Target, DUF1795 domain-containing protein from Scalindua: MKGKTWIITFYLILTFNGCQSIQIVNNEYSDLQGFYRVTIPGESWEKVKINNEGLAMRNKENNANFAIISHPTGTSKATLDTLYKQLFIGIKERNILKKQYVYINNQRVLHIVLEGELDNLKLRISAYIIKTKDLIYDIVYWSSPDKFDISLDDFERVIKSFKFIGEQRSEV
Starting nanobody, numbered like the target straight along the chain: QVQLQESGGGLVQAGGSLRLSCAASGSISNFYKSGWYRQAPGKQREFVAISFFGILNYAGSVKGRFTISRDNAKNTVYLQMNSLEPEDTAVYYCNVAPYGGEYWGQGTQVTVSA

Modelled complex:
């Protein structure tokens, strides 16, 4: 039990109330329901309150965004390829810019970069999709296309810092 | 496979408030997108409020007056509408996108009288 875990996060509110994820010193974010931790970027980024488990952040200077959302795998047999298509079904006029498989913590991960439209908003999106036995992770960065590269390195550092907490079993 | 049931519309005087609800027949914990749209008579449907991975966007005409939210335990998406104006009169539609689908409600009428 780390009582000092709360020092950077102002209000230590009720760590368990409303299924809140724990916030950690040195810009480390731990998600005890998603079983992962990451290092989050610094001062231009602010955490956004969301209604479900996970992390969402917005860059105040250029309005780039990222989120890490997890949800149960259940009995799903969907491939990573199927999962990304399901994730972005609401993005119209999709144009795939990059699609590759990479490894994060010995877990096979789909990395996809695409451009499309969400209700007349032109977006460029970089997503990492992970499927384990227990959870599917959607790790998504997005912005307007003209601002996409400004904070992309910040997001890539979040990806590089991603660590599973506890025992995880990979799905192929 | 997801069914949406909207409620909370009705007649209200200008300056008033309404809260629209959109109850889903299944879990919404994995909805990456939820939103409210509206269509006034003779006009095209327009977006009102969108949550995309938890990040909120509002149409300029409603920003500061309307708030989208959701309650995963009740599988419900909400639109809180404050400081209503006659120009907000429309049929309001709920839209959600869980994995594997995109679903629309049937709409609920909001009428704002002067």
């Amino acid at each position: 039990m780390k009582g000092k875990t709360w020092i950077i996060t102002f209000y230590l509110i009720l760590t368990f109330n409303g299924c809140q994820s724990i916030q950690i010193v040195n810009n480390e974010y731990s998600d005890l329901q998603g079983f992962y931790r990451v290092t989050i970027p610094g001062e231009s980024w602010e955490k956004v309150k969301i209604n479900n488990e996970g992390l969402a952040m917005r860059n105040k200077e250029n309005n780039a965004n990222f989120a890490i959302i997890s949800h149960p795998t259940g009995t799903s047999k969907a491939t990573l390829d199927t999962l990304y298509k399901q994730l972005f079904i609401g993005i119209k006029e999709r144009n795939i810019l990059k699609k590759q498989y990479v490894y994060i913590n010995n877990q096979r991960v789909l990395h996809i970069v695409l451009e499309g439209e969400l209700d007349n908003l032109k977006l460029r999106i970089s997503a990492y999709i992970i499927k384990t036995k227990d959870l599917i992770y959607d790790i998504v960065y997005w912005s307007s296309p003209d601002k996409f590269d400004i904070s992309l390195d910040d997001f890539e550092r979040v990806i590089k810092s991603f660590k599973f907490i506890g025992e995880q079993r990979s799905e192929v | 496979q997801v069914q949406l049931q909207e409620s909370g519309g009705g007649l209200v005087q200008a300056g008033g408030s309404l809260r629209l609800s959109c109850a889903a027949s299944g879990s919404i914990s994995n909805f990456y997108k939820s939103g409210w749209y509206r269509q006034a008579p003779g006009k095209q449907r327009e977006f009102v409020a969108i949550s995309f991975f938890g990040i909120l966007n509002y149409a300029g005409s409603v920003k500061g007056r309307f708030t989208i939210s959701r309650d995963n335990a009740k599988n419900t998406v909400y639109l809180q509408m404050n400081s209503l104006e006659p120009e907000d009169t429309a049929v309001y539609y709920c839209n959600v996108a869980p994995y594997g689908g995109e679903y629309w409600g049937q709409g609920t009428q909001v009428t704002v009288s002067a």
Every structure here is a computed model, and every verdict on binding is inferred from such models; nothing has been measured.

Researcher: Take the starting nanobody as the baseline. The first mutant is Ser29→Arg/Phe52→Tyr/Tyr99→Arg, one mutation in each CDR. What did the old residues touch, and what happens?

Modeller: Ser29, in CDR1, makes a backbone hydrogen bond to the target's Asn52. Phe52, in CDR2, lies against the target's Ile91, Leu118 and Trp142, and Tyr99, in CDR3, against its His71, Gln86 and Leu87. The mutant scores above the baseline in silico and replaces it. Arg29 finds no steady partner, and Tyr52 keeps Leu118 and Trp142. Arg99 reaches furthest: its side chain hydrogen-bonds to the backbone of the target's Leu83, forms a salt bridge with Asp138 and packs against Leu83, Gln86 and Leu87. That new charge pairing probably helps, though three mutations arrive together and none can be credited alone.

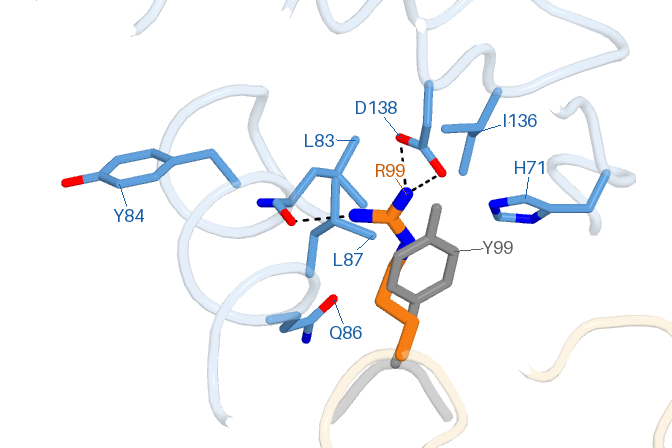
Close-up of Tyr99→Arg, with the old side chain in gray, the new one in orange and target residues including Leu83, Gln86, Leu87 and Asp138 in blue. Each close-up shows one of several predicted models, with close polar atoms joined by dashes; only those that persist from model to model count as bonds in the text.

Researcher: On that new baseline, Tyr32→Trp/Ile50→Val/Gly54→Leu changes CDR1 once and CDR2 twice. How does it do?

Modeller: In the baseline, Tyr32 packs on the target's Leu87 and its side chain hydrogen-bonds to that residue's backbone. Ile50 packs on the target's Asp119, while Gly54 only grazes its Val48 and Ile50. The mutant scores far below the baseline, which stays. Trp32 still covers Leu87 but lacks the hydrogen bond, Val50 makes only slight contact with Leu118 and Asp119, and Leu54 packs on the target's Ile50. The binder also shifts, and Ile55 loses Val48 and Ala56. One plausible reason is that the bulkier side chains at 32 and 54 disturb the fit, but the mutations aren't separated.

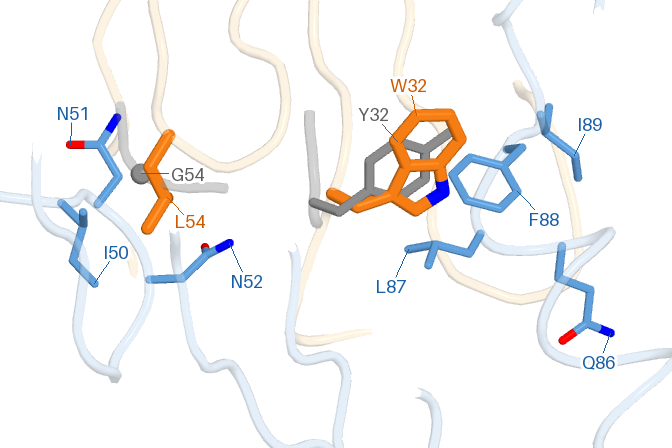
Close-up of Tyr32→Trp and Gly54→Leu, with target residues including Ile50, Leu87 and Ile89.

Researcher: What if Gly54→Leu is paired with Ile55→Asp instead, both in CDR2?

Modeller: Gly54 has just those slight contacts. Ile55 is much more buried, packed among the target's Val48, Ala56, Asn65 and Trp142. This mutant, too, falls far below the baseline in silico, so nothing carries forward. The model gives no dependable placement, so new contacts can't be read. Putting a charged Asp where a greasy side chain sat among largely nonpolar neighbours is a likely problem, with Leu54 a possible contributor.

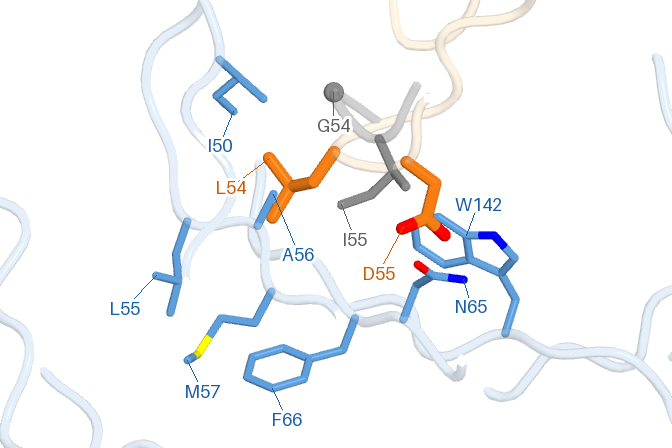
Close-up of Gly54→Leu and Ile55→Asp, the mutant laid onto the earlier design's pose, with target residues including Ile50, Ala56, Asn65 and Trp142.

Researcher: Back to CDR1, then: Asn30→Asp/Lys33→Tyr on the same baseline?

Modeller: Asn30 packs on the target's His71. Lys33 lies along its Leu118 and forms a salt bridge with its Asp119. The mutant underperforms the baseline, which is kept. Asp30 has only faint contact with His71 and Pro72, and Tyr33 moves to the target's Ile89. The pose shifts as well: Tyr32 loses its hydrogen bond to Leu87's backbone, and Tyr37 loses its own to Asp119. Giving up Lys33's positive charge beside Asp119 probably costs something, but Asp30 may share the blame.

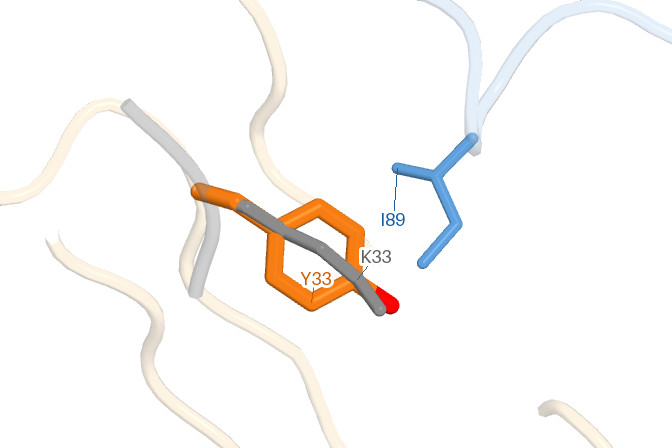
Close-up of Lys33→Tyr, the old binder laid onto the new pose, with the target's Ile89.

Researcher: Now Ile55→Met/Arg99→Tyr, which puts the starting residue back at position 99. Does the baseline tolerate that?

Modeller: Ile55 sits among the target's Val48, Ala56, Asn65 and Trp142; Arg99 holds Asp138 by charge and Leu83's backbone by a hydrogen bond. The mutant scores far below the baseline and is dropped. No trustworthy pose emerges, so the new contacts are unknown. Tyr99 can't supply the positive charge that Asp138 was paired with, which may explain part of the fall; how much Met55 adds is unclear.

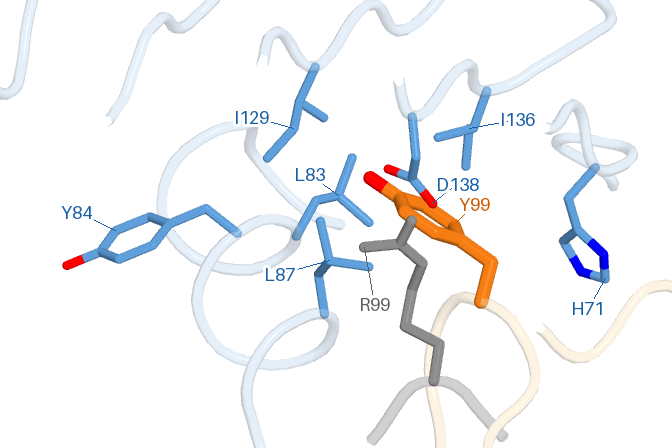
Close-up of Arg99→Tyr, with target residues including His71, Leu83, Leu87 and Asp138.

Researcher: Next is a CDR2 trio, Tyr52→Phe/Gly54→Arg/Ile55→Glu.

Modeller: Tyr52 packs on the target's Leu118 and Trp142, Gly54 scarcely makes contact, and Ile55 fills its usual site. In silico, the trio underperforms the baseline, which stands. Phe52 spreads over the target's Ile91, Leu118, Leu123 and Ile125. Glu55 hydrogen-bonds to Asn65 and Trp142 and packs on Leu121 and Trp142. Arg54 packs on Val48 but lies close to Arg58, a like charge. The binder shifts, and Lys33 loses its salt bridge with Asp119. The crowding of positive charge is one likely cost, though the mutations can't be told apart.

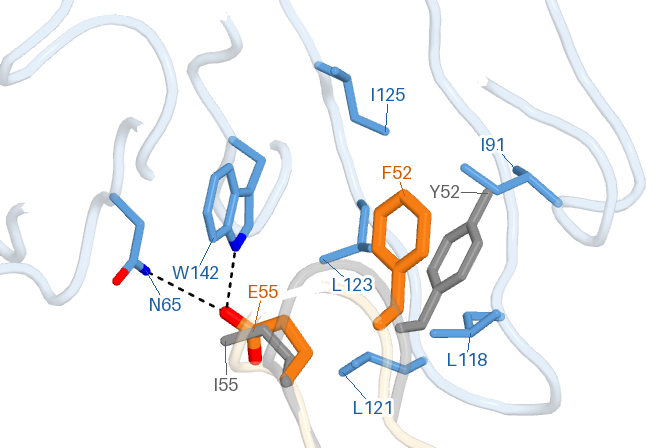
Close-up of Tyr52→Phe and Ile55→Glu, the old binder laid onto the new pose, with target residues including Asn65, Leu118, Leu121 and Trp142.

Researcher: And Tyr52→Asn/Gly101→Asn, one in CDR2 and one in CDR3?

Modeller: Tyr52 covers the target's Leu118 and Trp142, whereas Gly101 just brushes its Ile89. The result is far below the baseline, so both mutations are left behind. The model is too uncertain to show what either Asn touches. A small polar side chain probably can't replace Tyr52's aromatic surface against Leu118 and Trp142, but Asn101 could also matter.

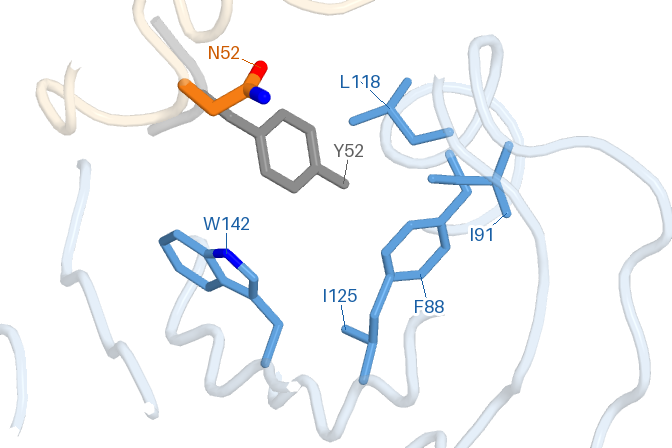
Close-up of Tyr52→Asn, with target residues including Ile91, Leu118 and Trp142.

Researcher: Suppose the changes stay greasy: Arg29→Val/Phe53→Ile/Ile55→Leu.

Modeller: Arg29 has no steady contact to lose. Phe53, in CDR2, packs on the target's Leu87, Val140 and Trp142, next to Ile55's site. The mutant scores below the baseline, which remains in place. Val29 skims the target's Asn51, Asn52 and Glu53. Ile53 packs on Ile69 and Trp142, and Leu55 is left with weak contact to Asn65, Leu121 and Trp142. The pose shifts, costing Tyr32 its hydrogen bond to Leu87's backbone. Nonpolar character alone seems not to be enough; the shapes at 53 and 55 probably matter too.

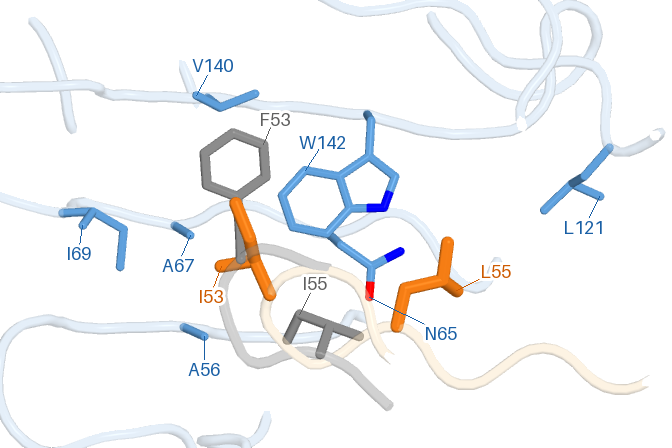
Close-up of Phe53→Ile and Ile55→Leu, with target residues including Asn65, Ile69, Val140 and Trp142.

Researcher: Tyr32→Phe on its own should be easier to read. What does removing that hydroxyl do?

Modeller: Tyr32 packs on the target's Leu87 and hydrogen-bonds to its backbone. The single mutant underperforms the baseline, so Tyr32 stays. Phe32 still packs on Leu87, without the hydrogen bond. Elsewhere, Ile50 gains Leu118 and Phe53 gains Ile69, while the backbone hydrogen bonds from Leu56 to Arg58 and from Gly100 to Gln86 disappear. The lost hydroxyl is the simplest explanation, perhaps along with those knock-on losses.

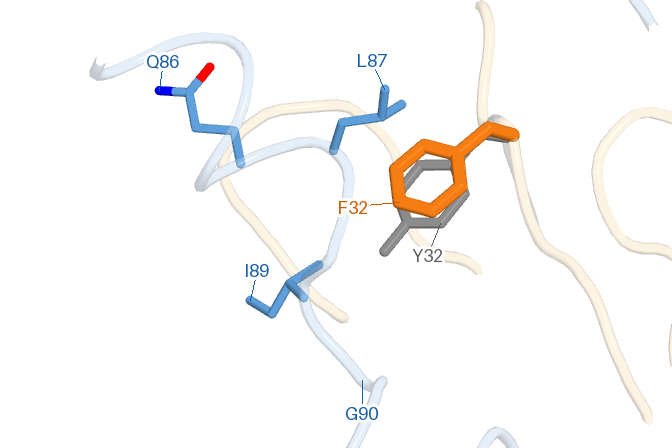
Close-up of Tyr32→Phe, with target residues Gln86, Leu87, Ile89 and Gly90.

Researcher: Another single mutation, in CDR2: Asn57→Asp.

Modeller: Asn57 barely meets the target's Arg58. The mutant outperforms the baseline in silico and becomes the new one. Asp57 forms a salt bridge with Arg58, and Ile50 now packs on Leu118. With only one mutation in play, the gain belongs to Asp57, most likely because its negative charge suits Arg58.

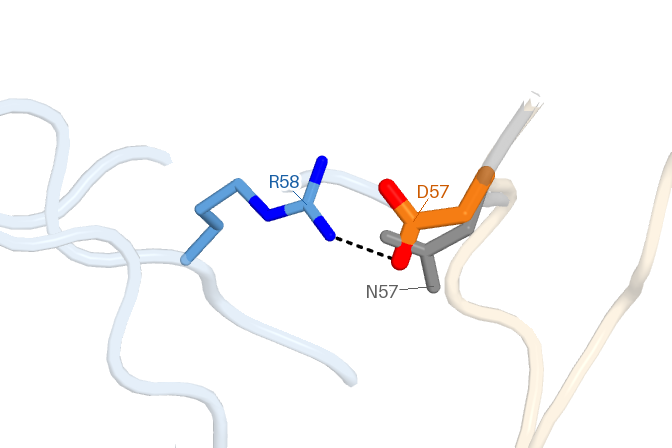
Close-up of Asn57→Asp, with the target's Arg58.

Researcher: With Asp57 in the baseline, what about Asn30→Ser/Arg99→Ile?

Modeller: Asn30 packs on the target's His71. Arg99 has its salt bridge to Asp138, its hydrogen bond to Leu83's backbone, and packing on Leu83, Gln86 and Leu87. The double mutant lands far below the baseline, which is unchanged. Its pose can't be relied on, so there are no new contacts to describe. Ile99 has no charge to offer Asp138, a probable weakness, though Ser30 came with it.

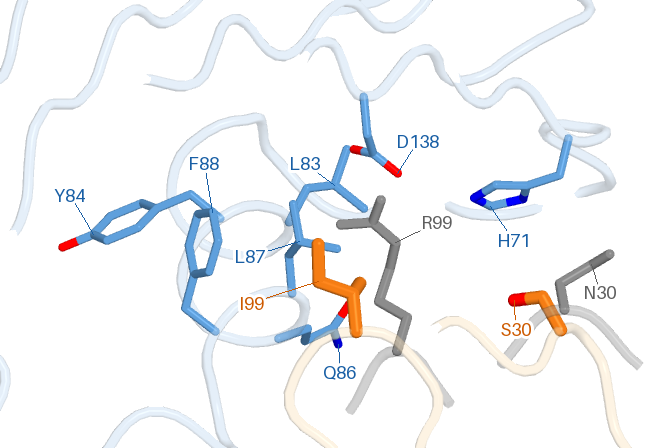
Close-up of Asn30→Ser and Arg99→Ile, the mutant laid onto the earlier design's pose, with target residues including His71, Leu83, Leu87 and Asp138.

Researcher: Try larger at 30, then: Asn30→Tyr/Phe31→Val, side by side in CDR1.

Modeller: Asn30 packs on His71, and Phe31 has no steady contact with the target. This mutant scores above the baseline and takes its place. Tyr30 packs on both His71 and Pro72, Val31 still touches nothing steadily, and Arg99 gains a hydrogen bond to His71. Tyr30's broader aromatic surface is the likelier source of the gain, but the two mutations were never tested apart.

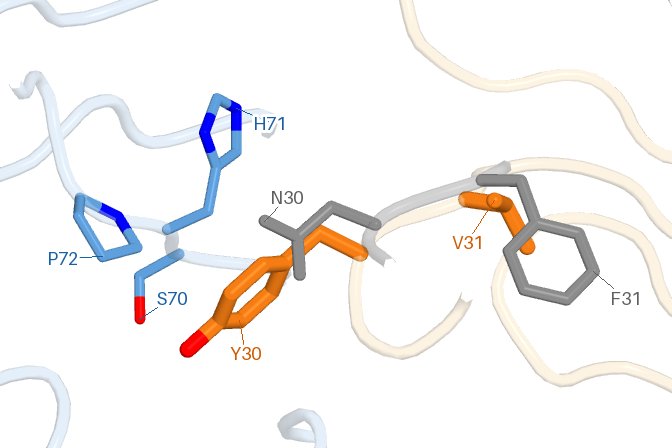
Close-up of Asn30→Tyr and Phe31→Val, with target residues Ser70, His71 and Pro72.

Researcher: From this baseline, Phe53→His/Asp57→Glu alters CDR2 twice, and the second keeps the charge.

Modeller: Phe53 packs on the target's Leu87, Val140 and Trp142, and Asp57 is paired with Arg58. The mutant falls far below the baseline and isn't carried forward. The binder adopts a different pose: His53 hydrogen-bonds to the backbone of the target's Phe10 and Ile89 and packs on Phe10, while Glu57 pairs with Lys92 instead of Arg58. His is more polar than Phe and may suit the old greasy site poorly, but Glu57's longer side chain could equally be involved.

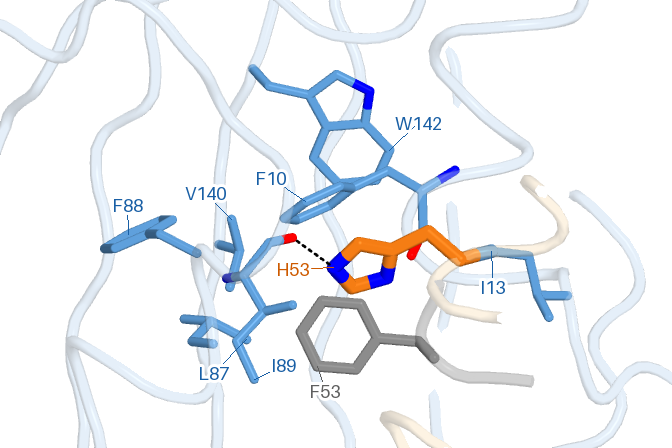
Close-up of Phe53→His, with target residues including Phe10, Leu87, Ile89 and Trp142.

Researcher: And Pro98→Leu, alone in CDR3?

Modeller: Pro98 has no steady contact with the target. The mutant scores level with the baseline, which is retained. Leu98 makes only marginal contact with Gln86, so a near-neutral result is unsurprising.

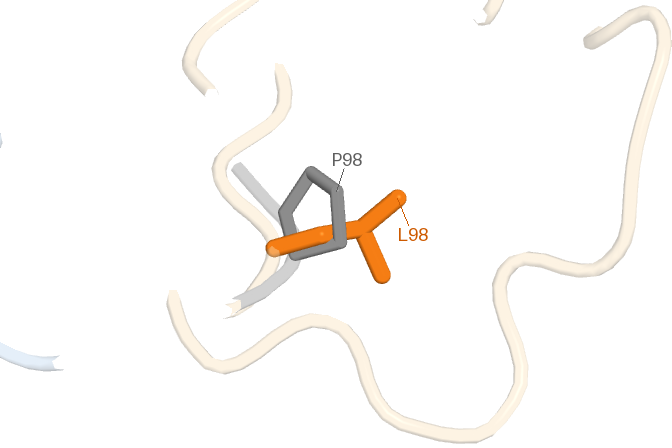
Close-up of Pro98→Leu, where no target residue is near enough to be drawn.

Researcher: What about Tyr30→Phe/Tyr32→Phe/Gly54→Glu, two hydroxyls removed and a charge added?

Modeller: Tyr30 packs on His71 and Pro72, Tyr32 has its packing and hydrogen bond at Leu87, and Gly54 lightly touches Val48, Lys49 and Ile50. The mutant scores far below the baseline, so none of the three is kept. Phe30 holds the same two residues, and Phe32 packs on His71 and Leu87 without the hydrogen bond. Glu54 packs on the target's Ile50, and Asp57 loses its salt bridge with Arg58. Losing Tyr32's hydroxyl probably hurts, as it seemed to when tested alone, but the rest can't be apportioned.

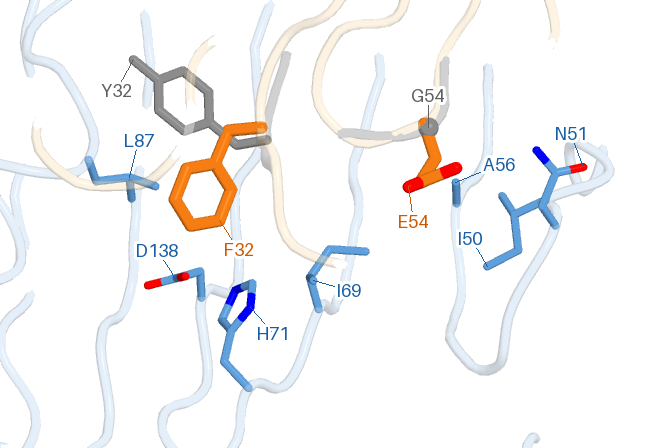
Close-up of Tyr32→Phe and Gly54→Glu, with target residues including Ile50, Ala56, His71 and Leu87.

Researcher: Gly100→Arg is a single mutation beside Arg99. Is there room for it?

Modeller: Gly100 pairs with the target's Gln86 through a backbone-to-backbone hydrogen bond. The mutant scores far below the baseline, and Gly100 stays. Arg100 packs on Gln86 but that hydrogen bond is gone, as are Arg99's packing on Gln86 and Asp57's salt bridge with Arg58. New contacts from Phe53 to Ala67 and from Asn72 to Asn51's backbone don't make up for it. The sheer size of Arg is the likely trouble where the backbones pair.

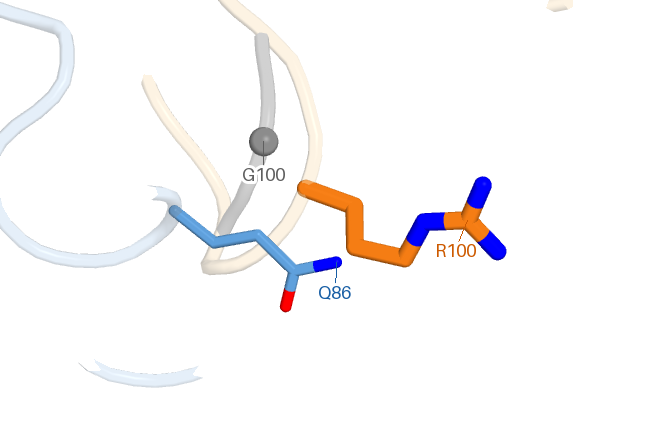
Close-up of Gly100→Arg, with the target's Gln86.

Researcher: And Tyr32→Gln/Ile55→Asp/Asp57→Glu?

Modeller: Tyr32 has its two contacts with Leu87, Ile55 packs among Val48, Ala56, Met57, Asn65 and Trp142, and Asp57 pairs with Arg58. In silico, this mutant underperforms the baseline by a wide margin and is set aside. No reliable pose comes out. A charged Asp55 among mostly nonpolar neighbours is a likely fault, but the other two mutations may contribute.

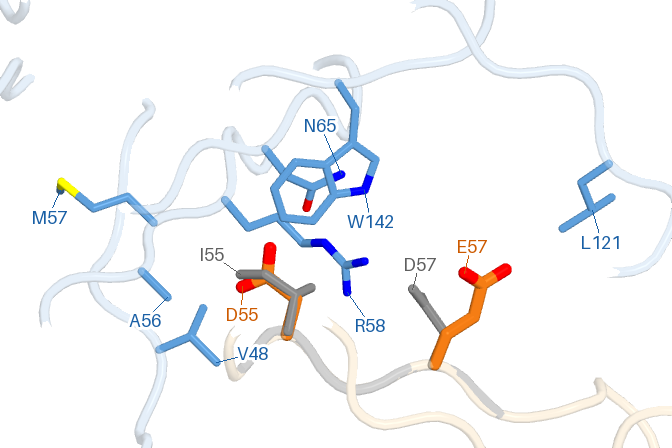
Close-up of Ile55→Asp and Asp57→Glu, the mutant laid onto the earlier design's pose, with target residues including Ala56, Arg58, Asn65 and Trp142.

Researcher: So which design ends up best?

Modeller: The one with Tyr30 and Val31, which also carries Arg29, Tyr52, Asp57 and Arg99. It scores far above the starting nanobody in silico, with a confidently predicted interface.

Final design: QVQLQESGGGLVQAGGSLRLSCAASGSIRYVYKSGWYRQAPGKQREFVAISYFGILDYAGSVKGRFTISRDNAKNTVYLQMNSLEPEDTAVYYCNVAPRGGEYWGQGTQVTVSA

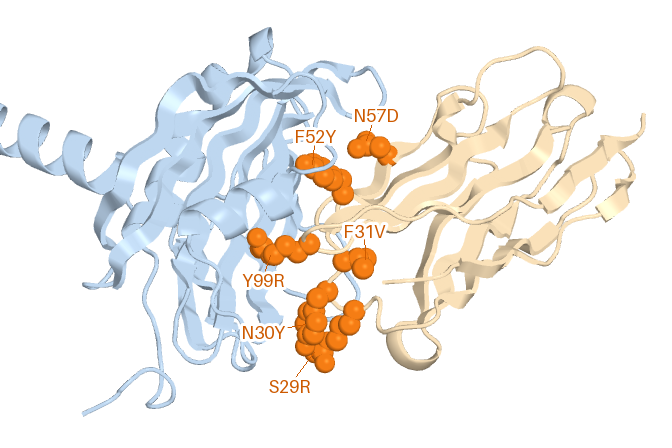
The whole final complex, target in pale blue and binder in pale orange, with the side chains that differ from the start shown as orange spheres.

Researcher: What does this target want from a binder?

Modeller: The predictions favor a greasy centre framed by well-placed polar and charged contacts. At 55, Ile suits the site around Val48, Ala56, Met57 and Trp142; Asp, Glu, Met and Leu all appear in mutants that score lower, though always with other mutations. Aromatic side chains look right at 52, against Leu118 and Trp142, and at 53, against Leu87, Val140 and Trp142, with the same caveat.

The clearest lessons come from single mutations. Position 57 favors Asp, facing Arg58; Glu appears only in poorly scoring combinations. Position 32 favors Tyr, whose hydroxyl matters as well as its ring. Position 100 favors Gly, and a bulky Arg there is best avoided. Position 98 seems tolerant, at least of Leu.

Other advice is less certain. Arg at 99 fits Asp138 and Leu83's backbone, and both mutants that remove it score far lower, each with a second mutation. Tyr at 30 covers His71 and Pro72, but arrived with Val31. Lys at 33 packs on Leu118 near the acidic Asp119, and its one replacement, Tyr, scored lower alongside Asp30. Gly at 54 looks safest, since Leu, Arg and Glu there all featured in weaker mutants. Above all, the models advise against putting charge into the greasy site at 55, or bulk where the backbones pair at 100.